Mutating a nanobody against a cysteine-rich CPCC domain

The starting design is a 119-residue nanobody with no reliably modelled position on its target, a cysteine-rich CPCC domain-containing protein from Pseudomonadota. All structures and effects on binding described here come from computation rather than experiment.

Target sequence: MLYTCPCCGHFSFGDPPGSYEICEICCWEDDHLQLCFPDARGGANAVSLIEAQVNFVQWGACERRLRSKVRPSTIDDVKDERWFPLWQKRVELPDDKAPLTGEEACYWLRTPA

Starting nanobody: EVQLVESGGGLVQAGGSLRLSCAASGFTFSEYFMGWYRQAPGKQRVVVASIFSERLILYANSVKGRFTISRDNAKNTVYLQMNSLKPEDTAVYYCAREDLYKVYGVLSWGQGTQVTVSS

Backbone model:
Amino acid sequence: MLYTCPCCGHFSFGDPPGSYEICEICCWEDDHLQLCFPDARGGANAVSLIEAQVNFVQWGACERRLRSKVRPSTIDDVKDERWFPLWQKRVELPDDKAPLTGEEACYWLRTPA
Amino acid sequence: EVQLVESGGGLVQAGGSLRLSCAASGFTFSEYFMGWYRQAPGKQRVVVASIFSERLILYANSVKGRFTISRDNAKNTVYLQMNSLKPEDTAVYYCAREDLYKVYGVLSWGQGTQVTVSS
Repeated sequence: MLYTCPCCGHFSFGDPPGSYEICEICCWEDDHLQLCFPDARGGANAVSLIEAQVNFVQWGACERRLRSKVRPSTIDDVKDERWFPLWQKRVELPDDKAPLTGEEACYWLRTPA
Repeated sequence: EVQLVESGGGLVQAGGSLRLSCAASGFTFSEYFMGWYRQAPGKQRVVVASIFSERLILYANSVKGRFTISRDNAKNTVYLQMNSLKPEDTAVYYCAREDLYKVYGVLSWGQGTQVTVSS
């Protein structure tokens, strides 16, 4: 079972959120705290998740400097149809000290259609 | 000082078209998402469309296919072309400078321009 990279939306990860896997397509590292708090910088990724999503559209990588470490998506890379970038619609963000876990960490699964 | 000045609003018959413009100054225009928001009487201000570049455009579902957002970075201007207007589009339309680094951050608002669509 593959899991969605929150930066590029492809099914790139072999483990649930928080695996610290690095997406081959965009180079986002799966830092569960930056998923739960998508404007937080300075985690496993220097940029925040929202910034990384914009960077991916602009340069094909979560950070401009990482462009040489990624590959373009191909027809064999499956994008999660449920995923959307954070600028596209309003999502609920956690407001307590305890980050969400599992599927609840995935804002695209928590957000009403 | 950041300024966002909307123009192009007015009264139009249903099915008609209007083009809104927003002249921006006081910041590096090309570095920001720009958006159009609207507020109907008695309702909350909601996003209509946002643009960063040709590849980074979003629309509210209610306006997809009818409205087109565009920008001209050489003129520091963002536009909203509104076609097939409906009475439900009646609102004050606001130009916004959005914060790239914050989910749902608006840094600056224009004063708004009234759009009224009569049946």

Residues are numbered sequentially along each chain. Each candidate is made from and compared with the incumbent, the best design so far.

1. Q: What does Y101->E + Y104->G do in the binder's CDR3 loop, where neither tyrosine has a defined target partner? A: The candidate underperforms in silico and is dropped. Its placement is also uncertain, so no contact explains the cost of trading two rings for an acid and a glycine.

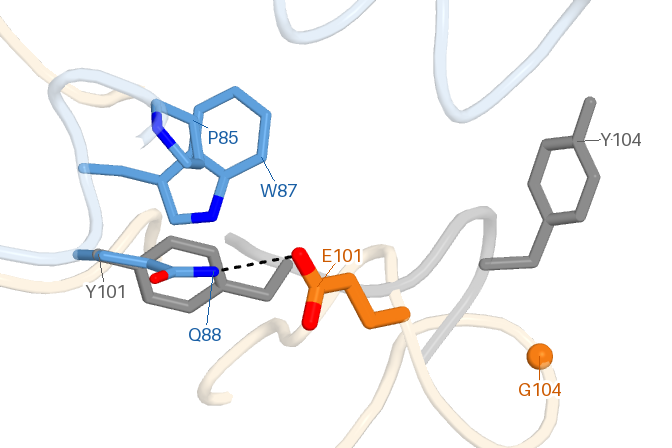
Y101->E + Y104->G near target P85, W87 and Q88, with the old binder overlaid on the new pose, old side chains gray, new ones orange and target residues blue. Only one of the repeated predictions is pictured each time, with dashes for its possible hydrogen bonds; the text counts only contacts that most of the models share.

2. Q: How does L100->F + Y101->N fare, moving the aromatic ring one place earlier in the same unplaced loop? A: The pair is predicted to be tolerated, with no real gain. No dependable interface emerges, and the starting design stays.

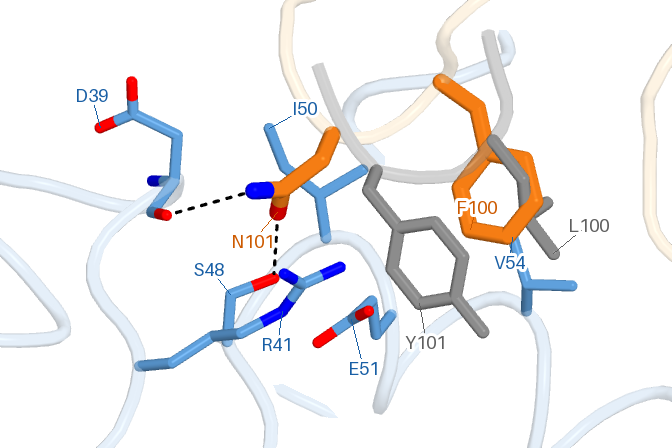
L100->F + Y101->N near target D39, I50, E51 and V54.

3. Q: What about R55->W + K102->H, replacing basic residues in CDR2 and CDR3 whose partners are unknown? A: This is expected to be a weaker binder and is set aside. It carries less positive charge, but without a settled pose the cause is unclear.

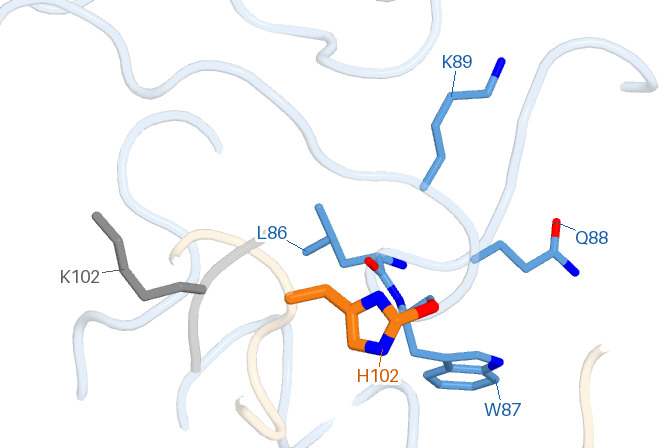
K102->H near target L86, W87, Q88 and K89, with the old binder overlaid on the new pose.

4. Q: What happens with Y101->W, enlarging a CDR3 ring that has no established contacts? A: The mutation is predicted to be damaging and is not kept. The model is too uncertain to show why.

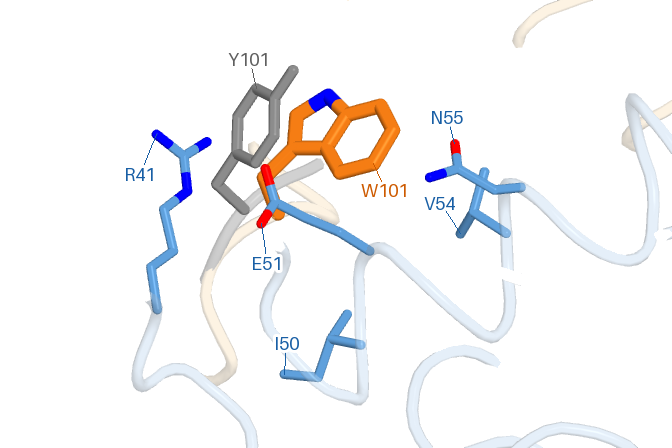
Y101->W near target R41, I50, E51 and V54.

5. Q: And Y101->H, a smaller, more polar ring at that position? A: Predicted binding is about the same, so the incumbent stands. Histidine seems easier to accommodate than tryptophan, though its partners remain unresolved.

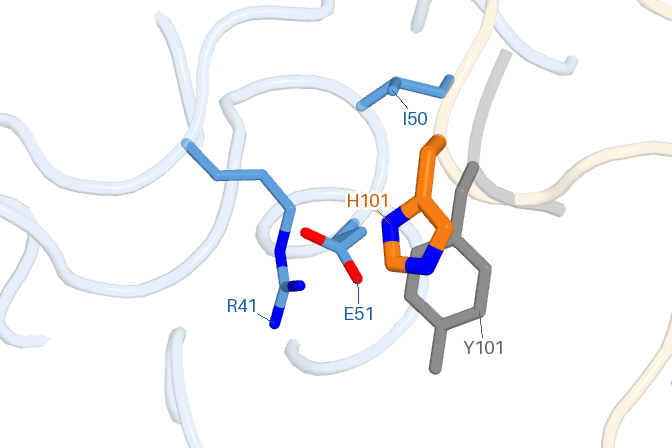
Y101->H near target R41, I50 and E51.

6. Q: What comes of L56->F, making a CDR2 leucine with no assigned partner aromatic? A: The candidate is predicted to bind more weakly, and leucine stays. Extra bulk may be unwelcome, but there is no trustworthy pose to confirm it.

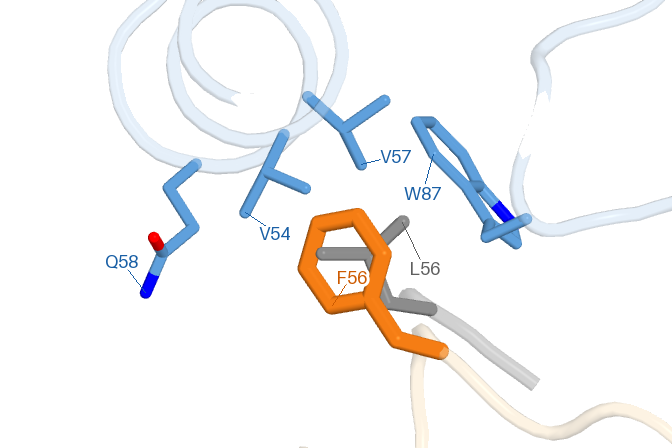
L56->F near target V54, V57, Q58 and W87.

7. Q: How does L58->Y + Y104->G fare, changing CDR2 and CDR3 residues that lack defined contacts? A: It outperforms the starting design in silico and becomes the incumbent. The nanobody now has a credible pose, with its Y58 against target Q88 and R90, while its G104 makes no lasting contact. The ring plausibly offers those long side chains a broad surface, and glycine may give CDR3 room, but neither mutation is tested alone.

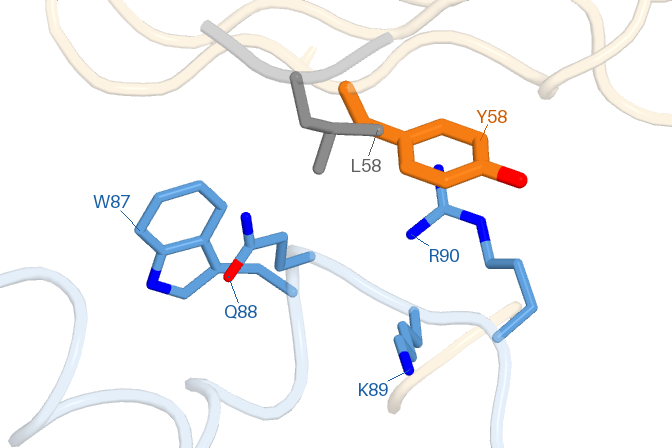
L58->Y near target W87, Q88, K89 and R90.

8. Q: What does F52->W + S53->D do in CDR2, where F52 rests against target V54 and Q58, and S53 hydrogen-bonds to that glutamine? A: The pair is predicted to destabilize the complex and is discarded. The pose becomes uncertain again. The larger ring may crowd the target helix, or aspartate may suit the hydrogen bond less well.

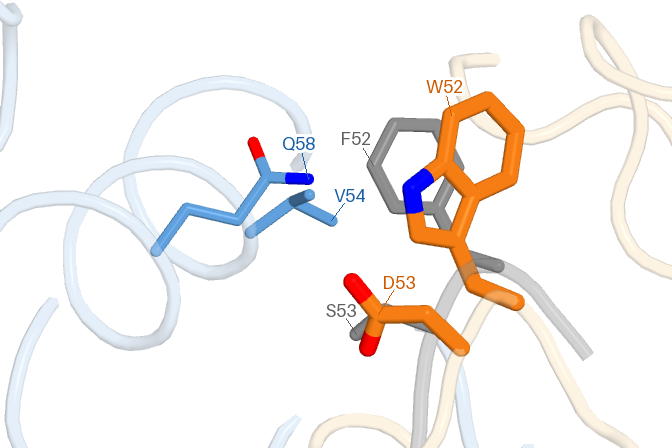
F52->W + S53->D near target V54 and Q58.

9. Q: What follows from F33->L, removing a CDR1 ring that lies against target V54 and W87? A: The candidate is predicted to bind far more tightly and takes over as incumbent. The pose shifts, bringing binder L33 and E98 against target K89. Binder Y58 gains target W87, and binder R55 hydrogen-bonds to the backbone of target Q58. Meanwhile, binder F52 leaves target V54 and Q58, and binder V47 leaves target R90. The smaller side chain probably lets the whole nanobody settle into a better fit.

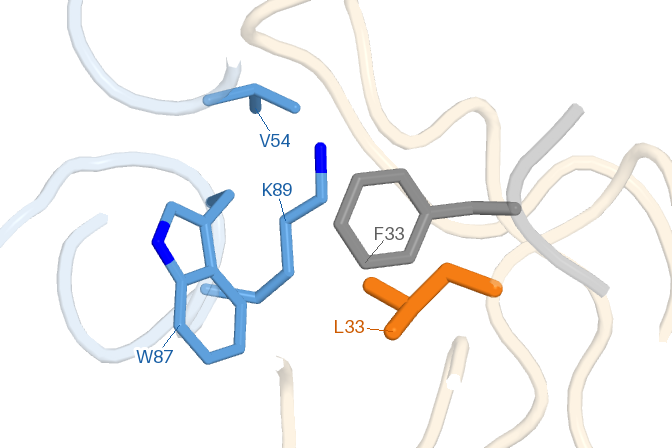
F33->L near target V54, W87 and K89.

10. Q: What about L100->F + Y101->S, when the leucine touches target V54 and W87 and the tyrosine touches target E51 and V54? A: This is expected to be a much weaker binder and is dropped. No reliable placement survives. Phenylalanine may fit the hydrophobic patch poorly, or serine may cover too little of the helix. The similar pair in candidate 2 had no defined interface to lose.

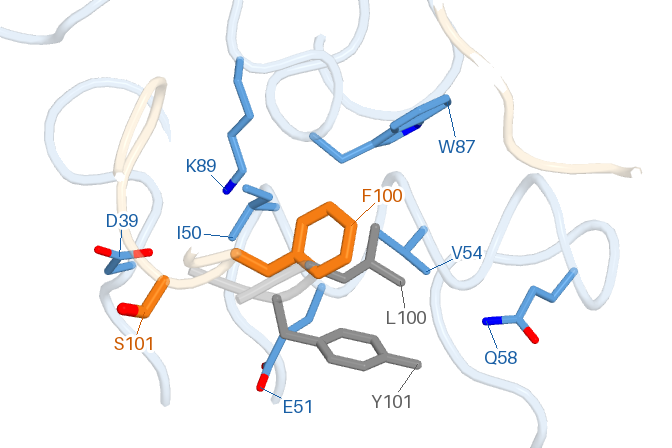
L100->F + Y101->S overlaid on the earlier design's pose, near target E51, V54 and W87.

11. Q: How does Y58->D fare, putting an acid in place of the CDR2 ring that meets target W87, Q88 and R90? A: It underperforms in silico, so tyrosine remains. Aspartate still touches target W87 and Q88 and forms a salt bridge with R90. That charge pair apparently cannot make up for the ring's broad surface.

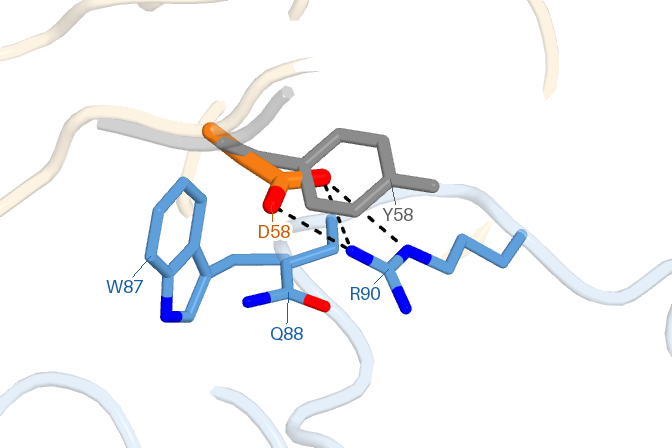
Y58->D near target W87, Q88 and R90.

12. Q: What happens with K102->Q, at a CDR3 residue whose backbone hydrogen-bonds to target K89? A: The mutation is predicted to be highly damaging and is not kept. The backbone bond moves to target R90, and binder E98 leaves target K89 for a salt bridge with that arginine. Binder L33 also loses target K89, and binder Y58 loses target R90. Lysine may help keep this network aligned, though its backbone contact alone does not explain how.

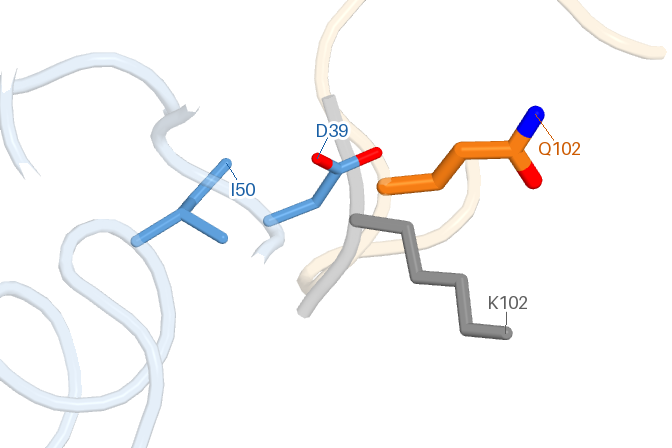
K102->Q near target D39 and I50.

13. Q: What comes of L100->Y + G104->E, where the leucine sits against target V54 and W87 and the glycine only grazes target K89? A: The pair is predicted to destabilize the complex severely, and the incumbent holds. The new contacts cannot be assigned. Tyrosine may be too bulky for the patch, or glutamate may restrict the loop's shape.

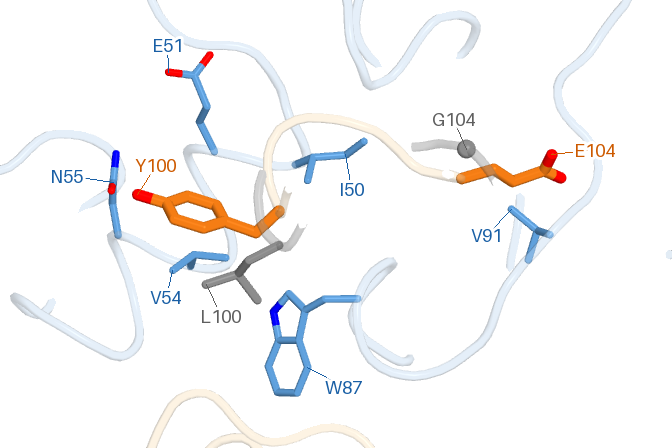
L100->Y + G104->E near target I50, E51, V54 and W87.

14. Q: What does Y58->H + L100->D do, given that the tyrosine contacts target W87, Q88 and R90 and the leucine contacts target V54 and W87? A: The candidate is predicted to bind far more weakly and is set aside. It has no clear pose. Burying an acid against nonpolar side chains is likely costly, and histidine's smaller ring may add to the loss.

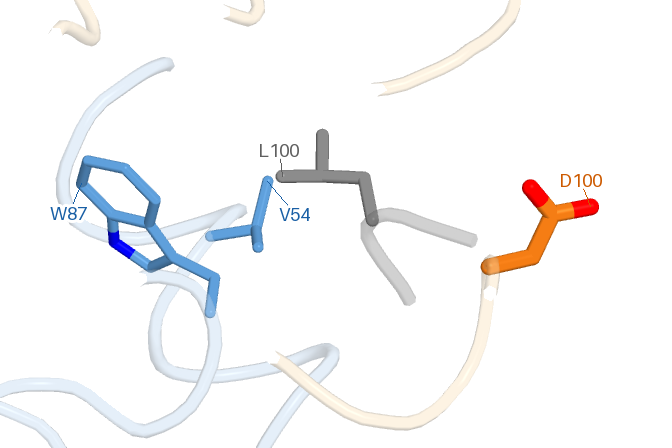
L100->D overlaid on the earlier design's pose, near target V54 and W87.

15. Q: How does L100->F + V103->N fare, when the leucine covers target V54 and W87 and the valine nestles among target P38, D39, I50, L86 and L93, its backbone hydrogen-bonded to D39? A: It underperforms by a wide margin in silico and is discarded. Its position is unresolved. Polar asparagine probably suits the largely hydrophobic pocket poorly, but its effect cannot be separated from phenylalanine's.

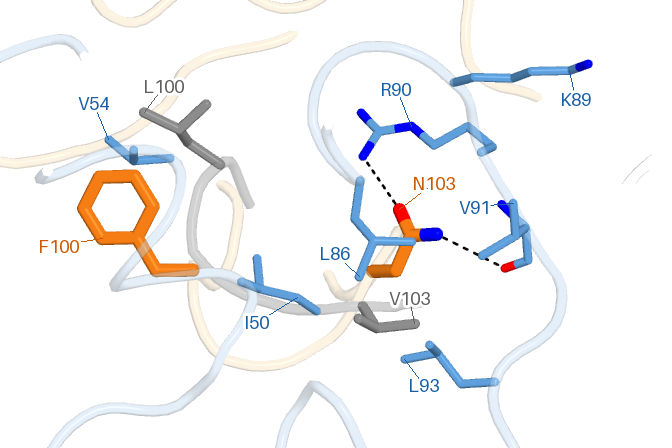
L100->F + V103->N near target I50, V54, L86 and L93.

16. Q: What about V103->I, adding one carbon to the CDR3 side chain in that pocket? A: A much weaker binder is expected, so valine stays. Isoleucine still meets target P38, L86 and L93 but loses I50 and D39, including the backbone hydrogen bond. Binder E98 also parts from target K89. The pocket seems too snug to seat the longer side chain in the same way.

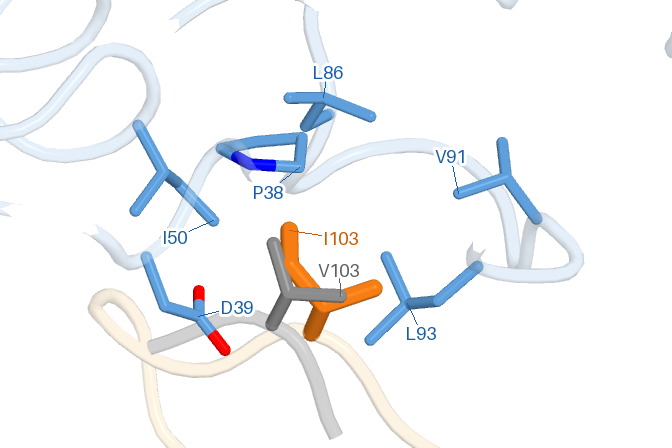
V103->I near target P38, D39, I50, L86 and L93.

The best design overall is candidate 9, carrying F33->L + L58->Y + Y104->G. It has a confidently modelled interface and is predicted to bind far more tightly than the starting nanobody.

Final sequence: EVQLVESGGGLVQAGGSLRLSCAASGFTFSEYLMGWYRQAPGKQRVVVASIFSERLIYYANSVKGRFTISRDNAKNTVYLQMNSLKPEDTAVYYCAREDLYKVGGVLSWGQGTQVTVSS

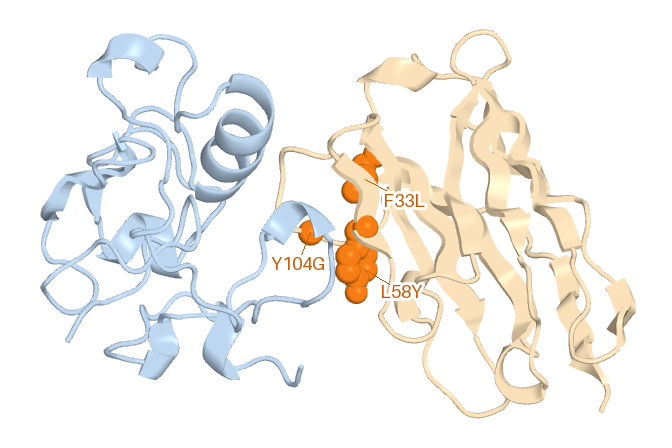
The whole final complex, with the target pale blue, the binder pale orange and the side chains that differ from the start as orange spheres.

The predictions favor compact aliphatic side chains on this target's hydrophobic surfaces: binder V103 in the pocket formed by target P38, I50, L86 and L93, binder L100 on target V54 and W87, and binder L56 on target V57 and W87. Tyrosines supply broader packing, with binder Y58 across target W87, Q88 and R90, and binder Y101 on target E51 and V54. Target K89 is a hub, met by the binder's L33 and E98 side chains and its D99 and K102 backbones. Here leucine is favored over phenylalanine at binder position 33, and lysine over glutamine at 102. Hydrogen bonds from binder R55 to the backbone of target Q58, and between the binder's V103 backbone and target D39, complete the interface.

The predictions argue against enlarging binder V103 and against trading packing for a salt bridge to target R90. They also disfavor aromatic or acidic residues at binder position 100 in this pose, although that evidence comes only from paired mutations.